Student: The target is a type II toxin-antitoxin system RelE/ParE family toxin from Cytophagales: MALQIIWTDEAKEEFRQTVAYLLDAFGDEVTEKHTDKLYHTLETLSQMPFIGKRHAEVPAIRQQVVRPYTVVCYTVVEEFLVVVNLKDSRKGGR

The starting nanobody, numbered sequentially along its chain, is: QVQLVETGGGLVQTGGSLRLSCKASGRPSYNQATGWFRQAPGKERDFVAKIEVIFSDTTYADSVKGRFTISRDNASNMVYLLMNNLKPEDTAVYYCAAERVVGDDDDFRTYITYWGQGTQVTVSS

Co-folded model of the target and the binder:
């Protein structure tokens, strides 16, 4: 029932950059809290993949906000939840 | 600080198997990668294996590929090293290690890491 989560290379690099940024800017506690939220959000999406909002221009892509720093861009292919990108949810993020 | 506690070491005959366990506790409680290093007497700590927490990607030293398997249990936050077909040259103190930021190198010493106290593995001939 739960989809298997896989990551594109681009999404993996974006995750690494996000964590590095949060550690540098805000420290361990903020980073831990956000990565925990992201993990739980991915688990939820793996079970209920269609709750994310469809992208207007690329309908196969869905987006889910993980406040306050991340938007998860993902798609479903067969039994996989494919994380395509992680975007900064704040304007001018680093 | 994160505390890492290794268990599962011991004495085993050549060809035998052991499973090491690493439990992480404390703050911060997250890591981008958790892995294992080993140190034989008179040598530096050598990389053995790592697993990237959220991606589940695994990396192994050439000397252990096909014999060792690293895995993670998300529910318990445990990382395991299953060591099969053990050889005398695998004798060492095995250390669990955790990275805050995944480095480009296999030993991930470049970034701030947390280390366990080590567990002895001895493989007799």
């Amino acid at each position: 029932m739960a989809l298997q989560i896989i990551w594109t290379d681009e999404a993996k690099e974006e995750f690494r950059q996000t964590v590095a940024y949060l550690l540098d800017a805000f420290g361990d506690e903020v980073t831990e809290k956000h990565t925990d939220k992201l993990y739980h959000t991915l688990e939820t999406l793996s079970q209920m993949p269609f709750i994310g909002k469809r992208h207007a221009e690329v309908p196969a892509i869905r987006q889910q906000v993980v406040r306050p720093y991340t938007v998860v861009c993902y798609t479903v292919v067969e039994e996989f939840l494919v994380v395509v990108n992680l975007k900064d949810s704040r304007k001018g993020g680093r | 600080q994160v505390q890492l506690v290794e268990t599962g070491g011991g004495l085993v005959q050549t060809g035998g198997s052991l499973r090491l366990s690493c439990k992480a506790s404390g703050r911060p409680s997250y890591n981008q990668a958790t892995g294992w290093f080993r140190q034989a007497p008179g040598k530096e700590r050598d990389f053995v294996a790592k697993i990237e927490v959220i991606f589940s990607d695994t990396t192994y030293a050439d000397s252990v590929k096909g014999r060792f398997t690293i895995s993670r249990d998300n529910a318990s936050n445990m990382v395991y090293l299953l060591m099969n077909n053990l050889k005398p040259e695998d004798t060492a103190v095995y250390y669990c290690a955790a990275e805050r930021v995944v480095g480009d190198d296999d030993d991930f010493r470049t970034y701030i890491t947390y280390w366990g106290q080590g567990t002895q593995v001895t493989v007799s001939s």

Tutor: All structures and effects on binding here are computed, with nothing measured in an experiment.

Student: What does Val102Ser do in CDR3, where the valine only grazes target Arg16?

Tutor: The predicted effect is positive, so this becomes the template. Ser102 holds no lasting contact, but binder Ser29 and Tyr30 gain contacts with target Glu32 and Thr35, while packing on target Arg16 and Leu23 is lost. The benefit may be indirect.

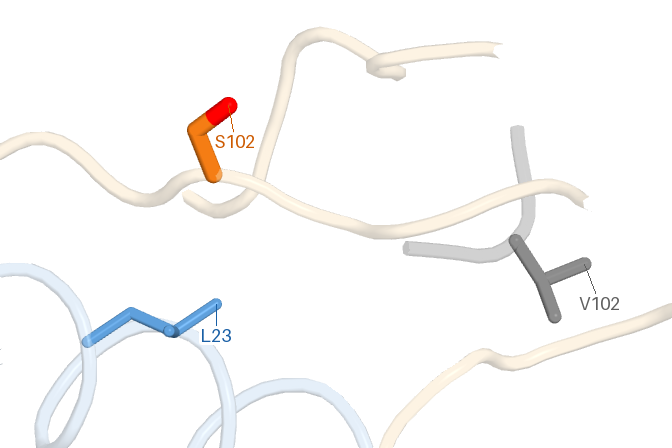
Val102Ser near target Leu23, with the old side chain gray, the new one orange and the target blue. In every panel, a dashed line is a polar contact in that particular model; the description keeps to bonds found in a majority of the models.

Student: Next come Arg27Lys, Glu52Ser and Arg100Lys. Arg27 brushes target Glu32, while Glu52 and Arg100 form salt bridges with target Arg16 and Asp28.

Tutor: This mutant is inferior by the score. The binder shifts and Lys27 pairs with target Asp36, but both old bridges disappear, as do hydrogen bonds from binder Ser29. Those losses probably outweigh the gain.

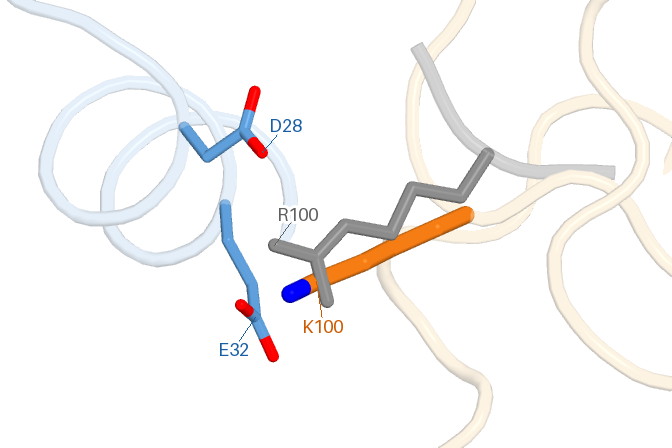
Arg100Lys beside target Asp28 and Glu32.

Student: And Ser29Trp, Tyr30Phe and Ile54Arg? Ser29 hydrogen-bonds to target Glu32, Thr35 and Asp36. Tyr30 lies against the target from Val19 to Thr35, bonding to Asp28, and Ile54 touches target Trp7 and Phe15.

Tutor: They are predicted to be harmful, and no reliable complex emerges. Lost hydrogen bonds or a charge against aromatic rings could each be responsible.

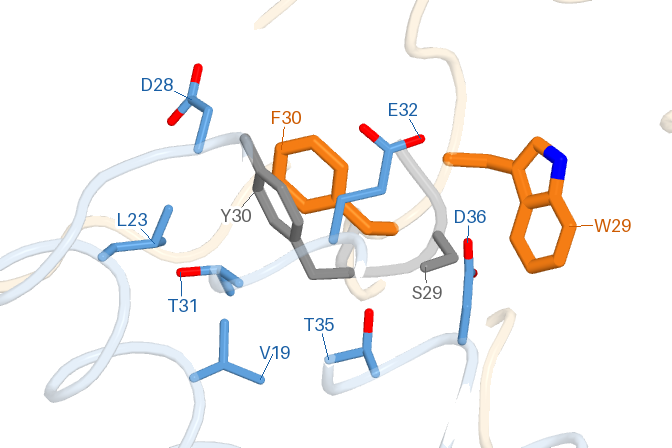
Tyr30Phe and Ser29Trp near target Asp28, Glu32, Thr35 and Asp36.

Student: What about Ser29Thr alone, at that same hydrogen-bonding serine?

Tutor: The predicted effect is negative, with the binder's placement uncertain. Threonine keeps the hydroxyl, so perhaps its extra methyl crowds the site or bends CDR1.

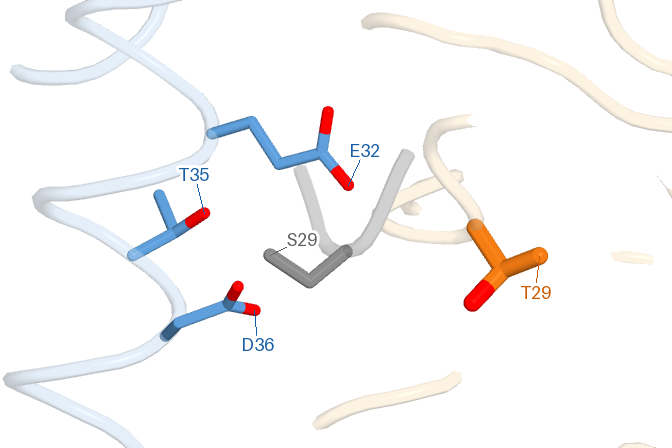
Ser29Thr with target Glu32, Thr35 and Asp36.

Student: Asp57 pairs with target Lys12, and Val101 rests on target Val19. How do Asp57Glu and Val101Gly fare?

Tutor: They are inferior by the score and yield no trustworthy pose. The longer acid may misalign the bridge, or glycine may remove packing and loosen CDR3.

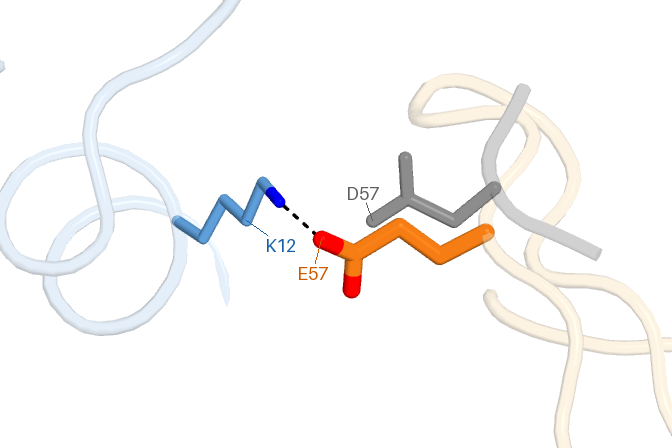
Asp57Glu beside target Lys12.

Student: Gln32 in the binder lightly touches target Phe15, Arg16 and Val19. What happens with Gln32Glu?

Tutor: It is predicted to be harmful, leaving the pose unresolved. In this template, a charge beside hydrophobic residues may cost more than the nearby arginine repays.

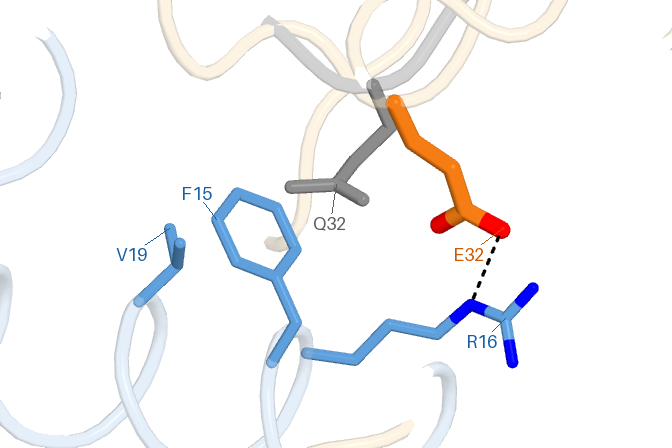
Gln32Glu near target Phe15, Arg16 and Val19.

Student: And Phe108Asn, where the ring just reaches target Ala20?

Tutor: That is predicted to be harmless, with no advantage, so the template stays. Asn108 has no stable contact, although binder Arg27 and Arg109 gain bridges to target Asp36 and Glu13. The ring seems dispensable.

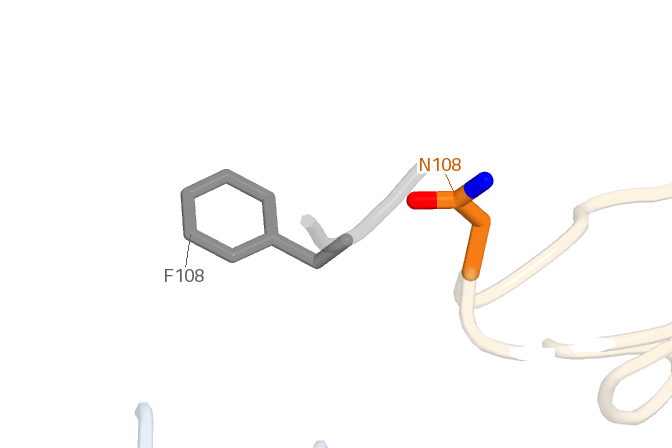
Phe108Asn, with no target residue close enough to draw.

Student: Now Tyr30Leu with Gly103Leu. Tyr30 has that broad contact and its bond to target Asp28; Gly103 skims target Ala20 and Asp24.

Tutor: The pair is superior by the score and is carried forward. Leu30 covers a smaller patch, comprising target Leu23, Asp28, Thr31 and Glu32, and Leu103 settles against Ala20 and Asp24. Binder Arg27 gains a bridge to target Glu32, while Ser29 loses some hydrogen bonds. Added CDR3 packing may help, but neither edit is isolated.

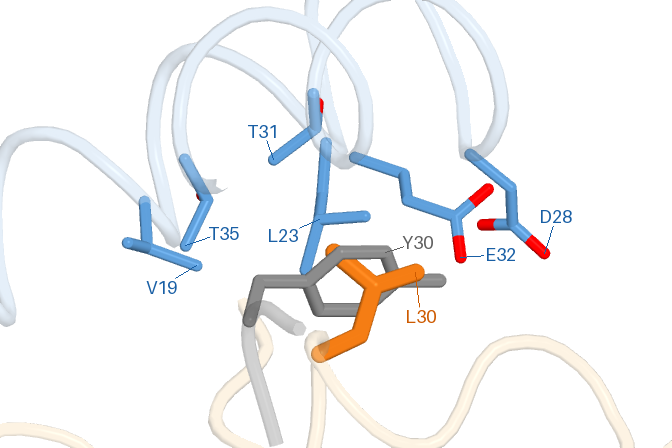
Tyr30Leu among target Leu23, Asp28, Thr31 and Glu32.

Student: What of Arg27Ser and Arg109Lys? Arg27 now bridges to target Glu32; Arg109 bridges to target Glu13 and contacts Arg16 and Gln17.

Tutor: The predicted effect is strongly negative, and no dependable pose remains. Serine cannot form a salt bridge, and lysine may not reproduce arginine's spread of hydrogen bonds.

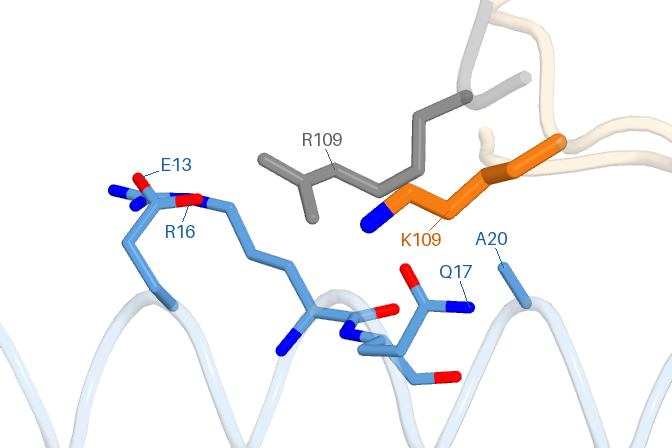
Arg109Lys near target Glu13, Arg16 and Gln17.

Student: Suppose Leu30Tyr comes with Phe55Leu. Leu30 sits on its patch around target Thr31, and Phe55 nestles against target Trp7, Lys12 and Phe15.

Tutor: The mutant is far inferior by the score, without a credible complex. Tyrosine worked at position 30 earlier, so I suspect the loss of aromatic packing at 55.

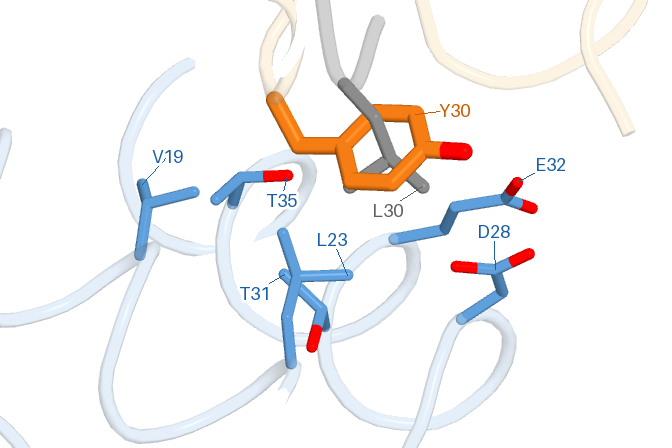
Leu30Tyr near target Leu23, Asp28, Thr31 and Glu32.

Student: How about Arg27Leu, Phe55Tyr and Ser102Ile? Arg27 and Phe55 have the contacts just described, and Ser102 grazes target Ala20.

Tutor: Together they are predicted to be very harmful, and the docking is uncertain. Leucine forfeits the bridge, and tyrosine's hydroxyl may fit poorly, but the blame cannot be divided.

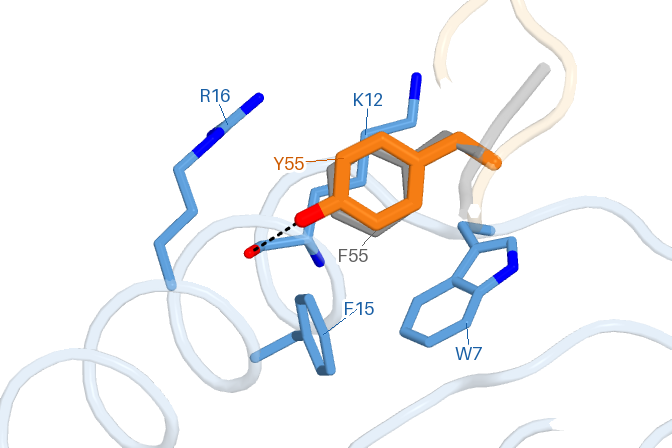
Phe55Tyr beside target Trp7, Lys12, Phe15 and Arg16.

Student: And Phe55Tyr with Leu103Trp and Tyr111Pro? Besides Phe55's aromatic site, this involves Leu103 on target Ala20 and Asp24, and Tyr111 brushing target Arg16.

Tutor: Again the predicted effect is strongly negative, with no convincing pose. Tyr55 is a recurring suspect, though bulky tryptophan or rigid proline could also distort CDR3.

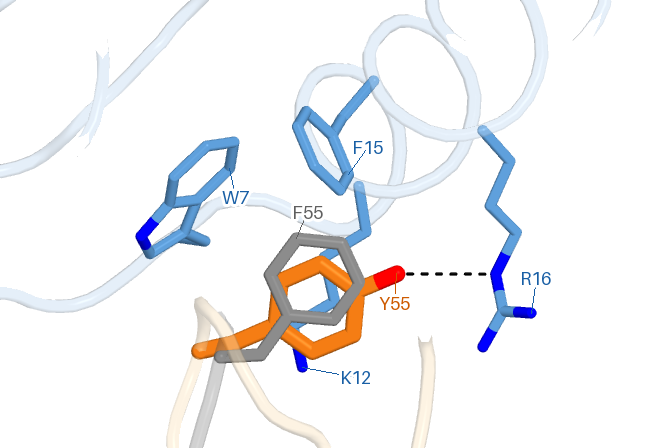
Phe55Tyr amid target Trp7, Lys12, Phe15 and Arg16.

Student: Take Ser29Arg, Phe55Leu and Asp57Tyr. Ser29 bonds to target Glu32 and Asp36, while Phe55 and Asp57 both engage target Lys12.

Tutor: By the score this is much inferior, and the binder cannot be placed reliably. Removing both the ring and the acid plausibly undoes CDR2's hold, and arginine may crowd position 29.

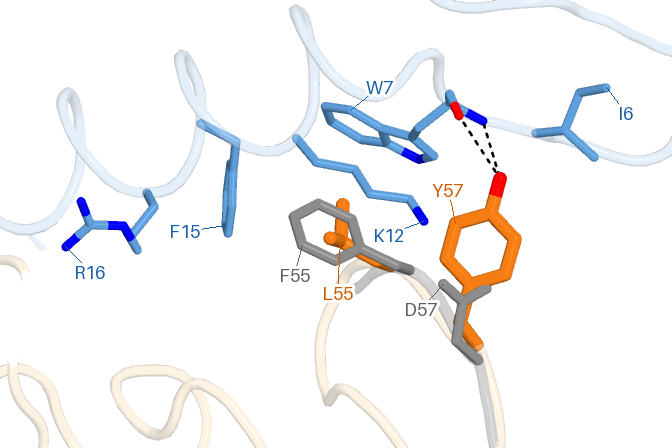
Phe55Leu and Asp57Tyr near target Trp7, Lys12 and Phe15.

Student: What about Thr34Val, Val101Tyr and Asp105Arg? Only Val101 has steady contacts, with target Val19 and Ala20.

Tutor: They are predicted to be helpful, giving a new template. Tyr101 lies on target Phe15 and Val19, Arg105 just reaches target Asp24, and Val34 makes no lasting contact. Binder Leu103 adds target Leu23, although Glu52 loses its bridge and Arg109 some contacts. Broader hydrophobic coverage is a plausible cause, but the edits share the credit.

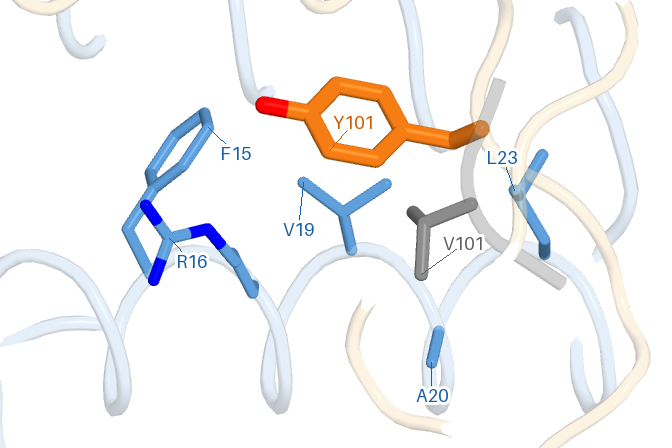
Val101Tyr against target Phe15, Val19 and Ala20.

Student: Phe108 now skims target Glu13, Arg16 and Gln17. Does Phe108Leu matter?

Tutor: The predicted effect is neutral, and the template is unchanged. Leu108 makes no persistent contact, again suggesting a peripheral position.

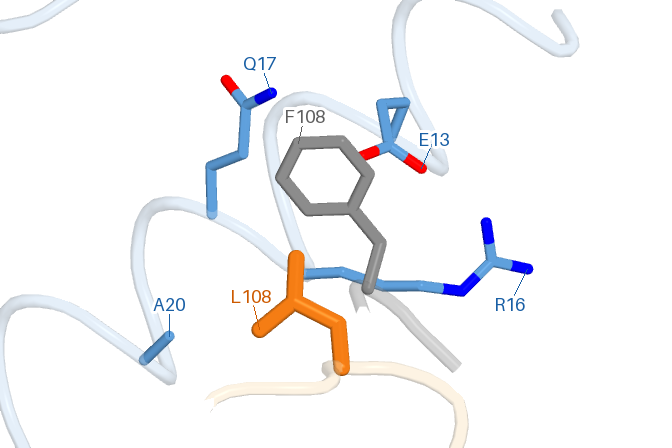
Phe108Leu near target Glu13, Arg16 and Gln17.

Student: Then Asn31Leu, Gln32Glu and Ile54Val? Neither Asn31 nor Gln32 holds a contact here, and Ile54 touches target Trp7 and Phe15.

Tutor: This mutant is superior by the score and becomes the template. The pose shifts, with binder Glu32 and Glu52 both bridging to target Arg16, and Arg100 to target Asp28. Val54 keeps Phe15, Leu31 has no steady partner, and binder Arg27 loses packing. Gln32Glu was unfavorable alone earlier, so its value probably depends on the surrounding residues and pose.

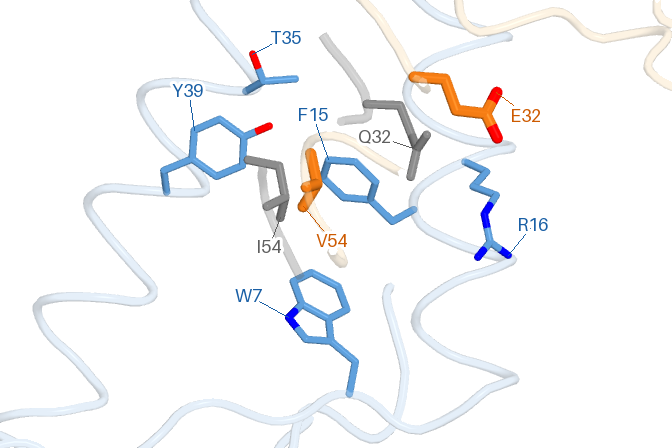
Ile54Val and Gln32Glu near target Trp7, Phe15 and Arg16.

Student: And Leu30Met, Val54Arg and Asp57Ser? Leu30 contacts target Asp28, Thr31 and Glu32, Val54 contacts target Phe15, and Asp57 pairs with target Lys12.

Tutor: These are predicted to be severely harmful. In a shifted pose, Met30 trades Asp28 for Leu23, Arg54 lies on target Phe15 and Tyr39, and Ser57 offers Lys12 only a hydrogen bond. Binder Tyr101 and Leu103 both leave target Ala20. The lost bridge and disturbed packing are likely costs.

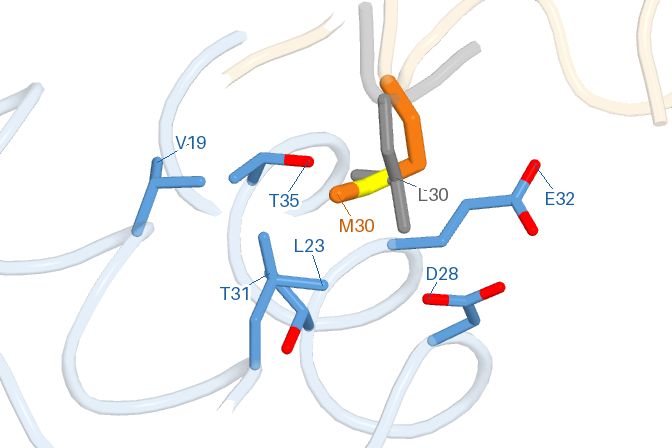
Leu30Met near target Leu23, Asp28, Thr31 and Glu32.

Student: Which design comes out best?

Tutor: The template carrying Val102Ser, Tyr30Leu, Gly103Leu, Thr34Val, Val101Tyr, Asp105Arg, Asn31Leu, Gln32Glu and Ile54Val. It is far superior to the start by the score, with a moderately confident predicted interface. Its sequence is: QVQLVETGGGLVQTGGSLRLSCKASGRPSLLEAVGWFRQAPGKERDFVAKIEVVFSDTTYADSVKGRFTISRDNASNMVYLLMNNLKPEDTAVYYCAAERYSLDRDDFRTYITYWGQGTQVTVSS

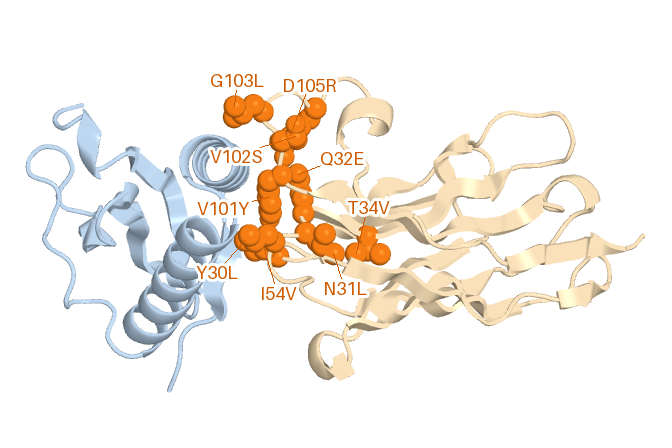
The whole final complex, with the target pale blue, the binder pale orange and changed side chains as orange spheres.

Student: So what does this target want from a binder?

Tutor: The predictions favor hydrophobic cover for its helical face, edged with complementary charges. Binder Phe55 and a compact aliphatic residue at 54 serve the area around target Trp7 and Phe15. Tyr101 and Leu103 cover the helix from Phe15 to Asp24, and Leu30 sits by target Thr31.

They also favor acids at binder 57 for target Lys12, and at 52 and, in the right setting, 32 for target Arg16. Arginines at 27 and 100 meet target Glu32 and Asp28. Serine suits 29 and 102, while 108 is tolerant. Binder Arg105 ends up near the like-charged target Arg16, so its value is doubtful.

The predictions argue against enlarging Ser29 and, on evidence from combined edits only, against replacing Phe55 or Asp57, putting arginine at 54, or giving up the salt-bridging arginines.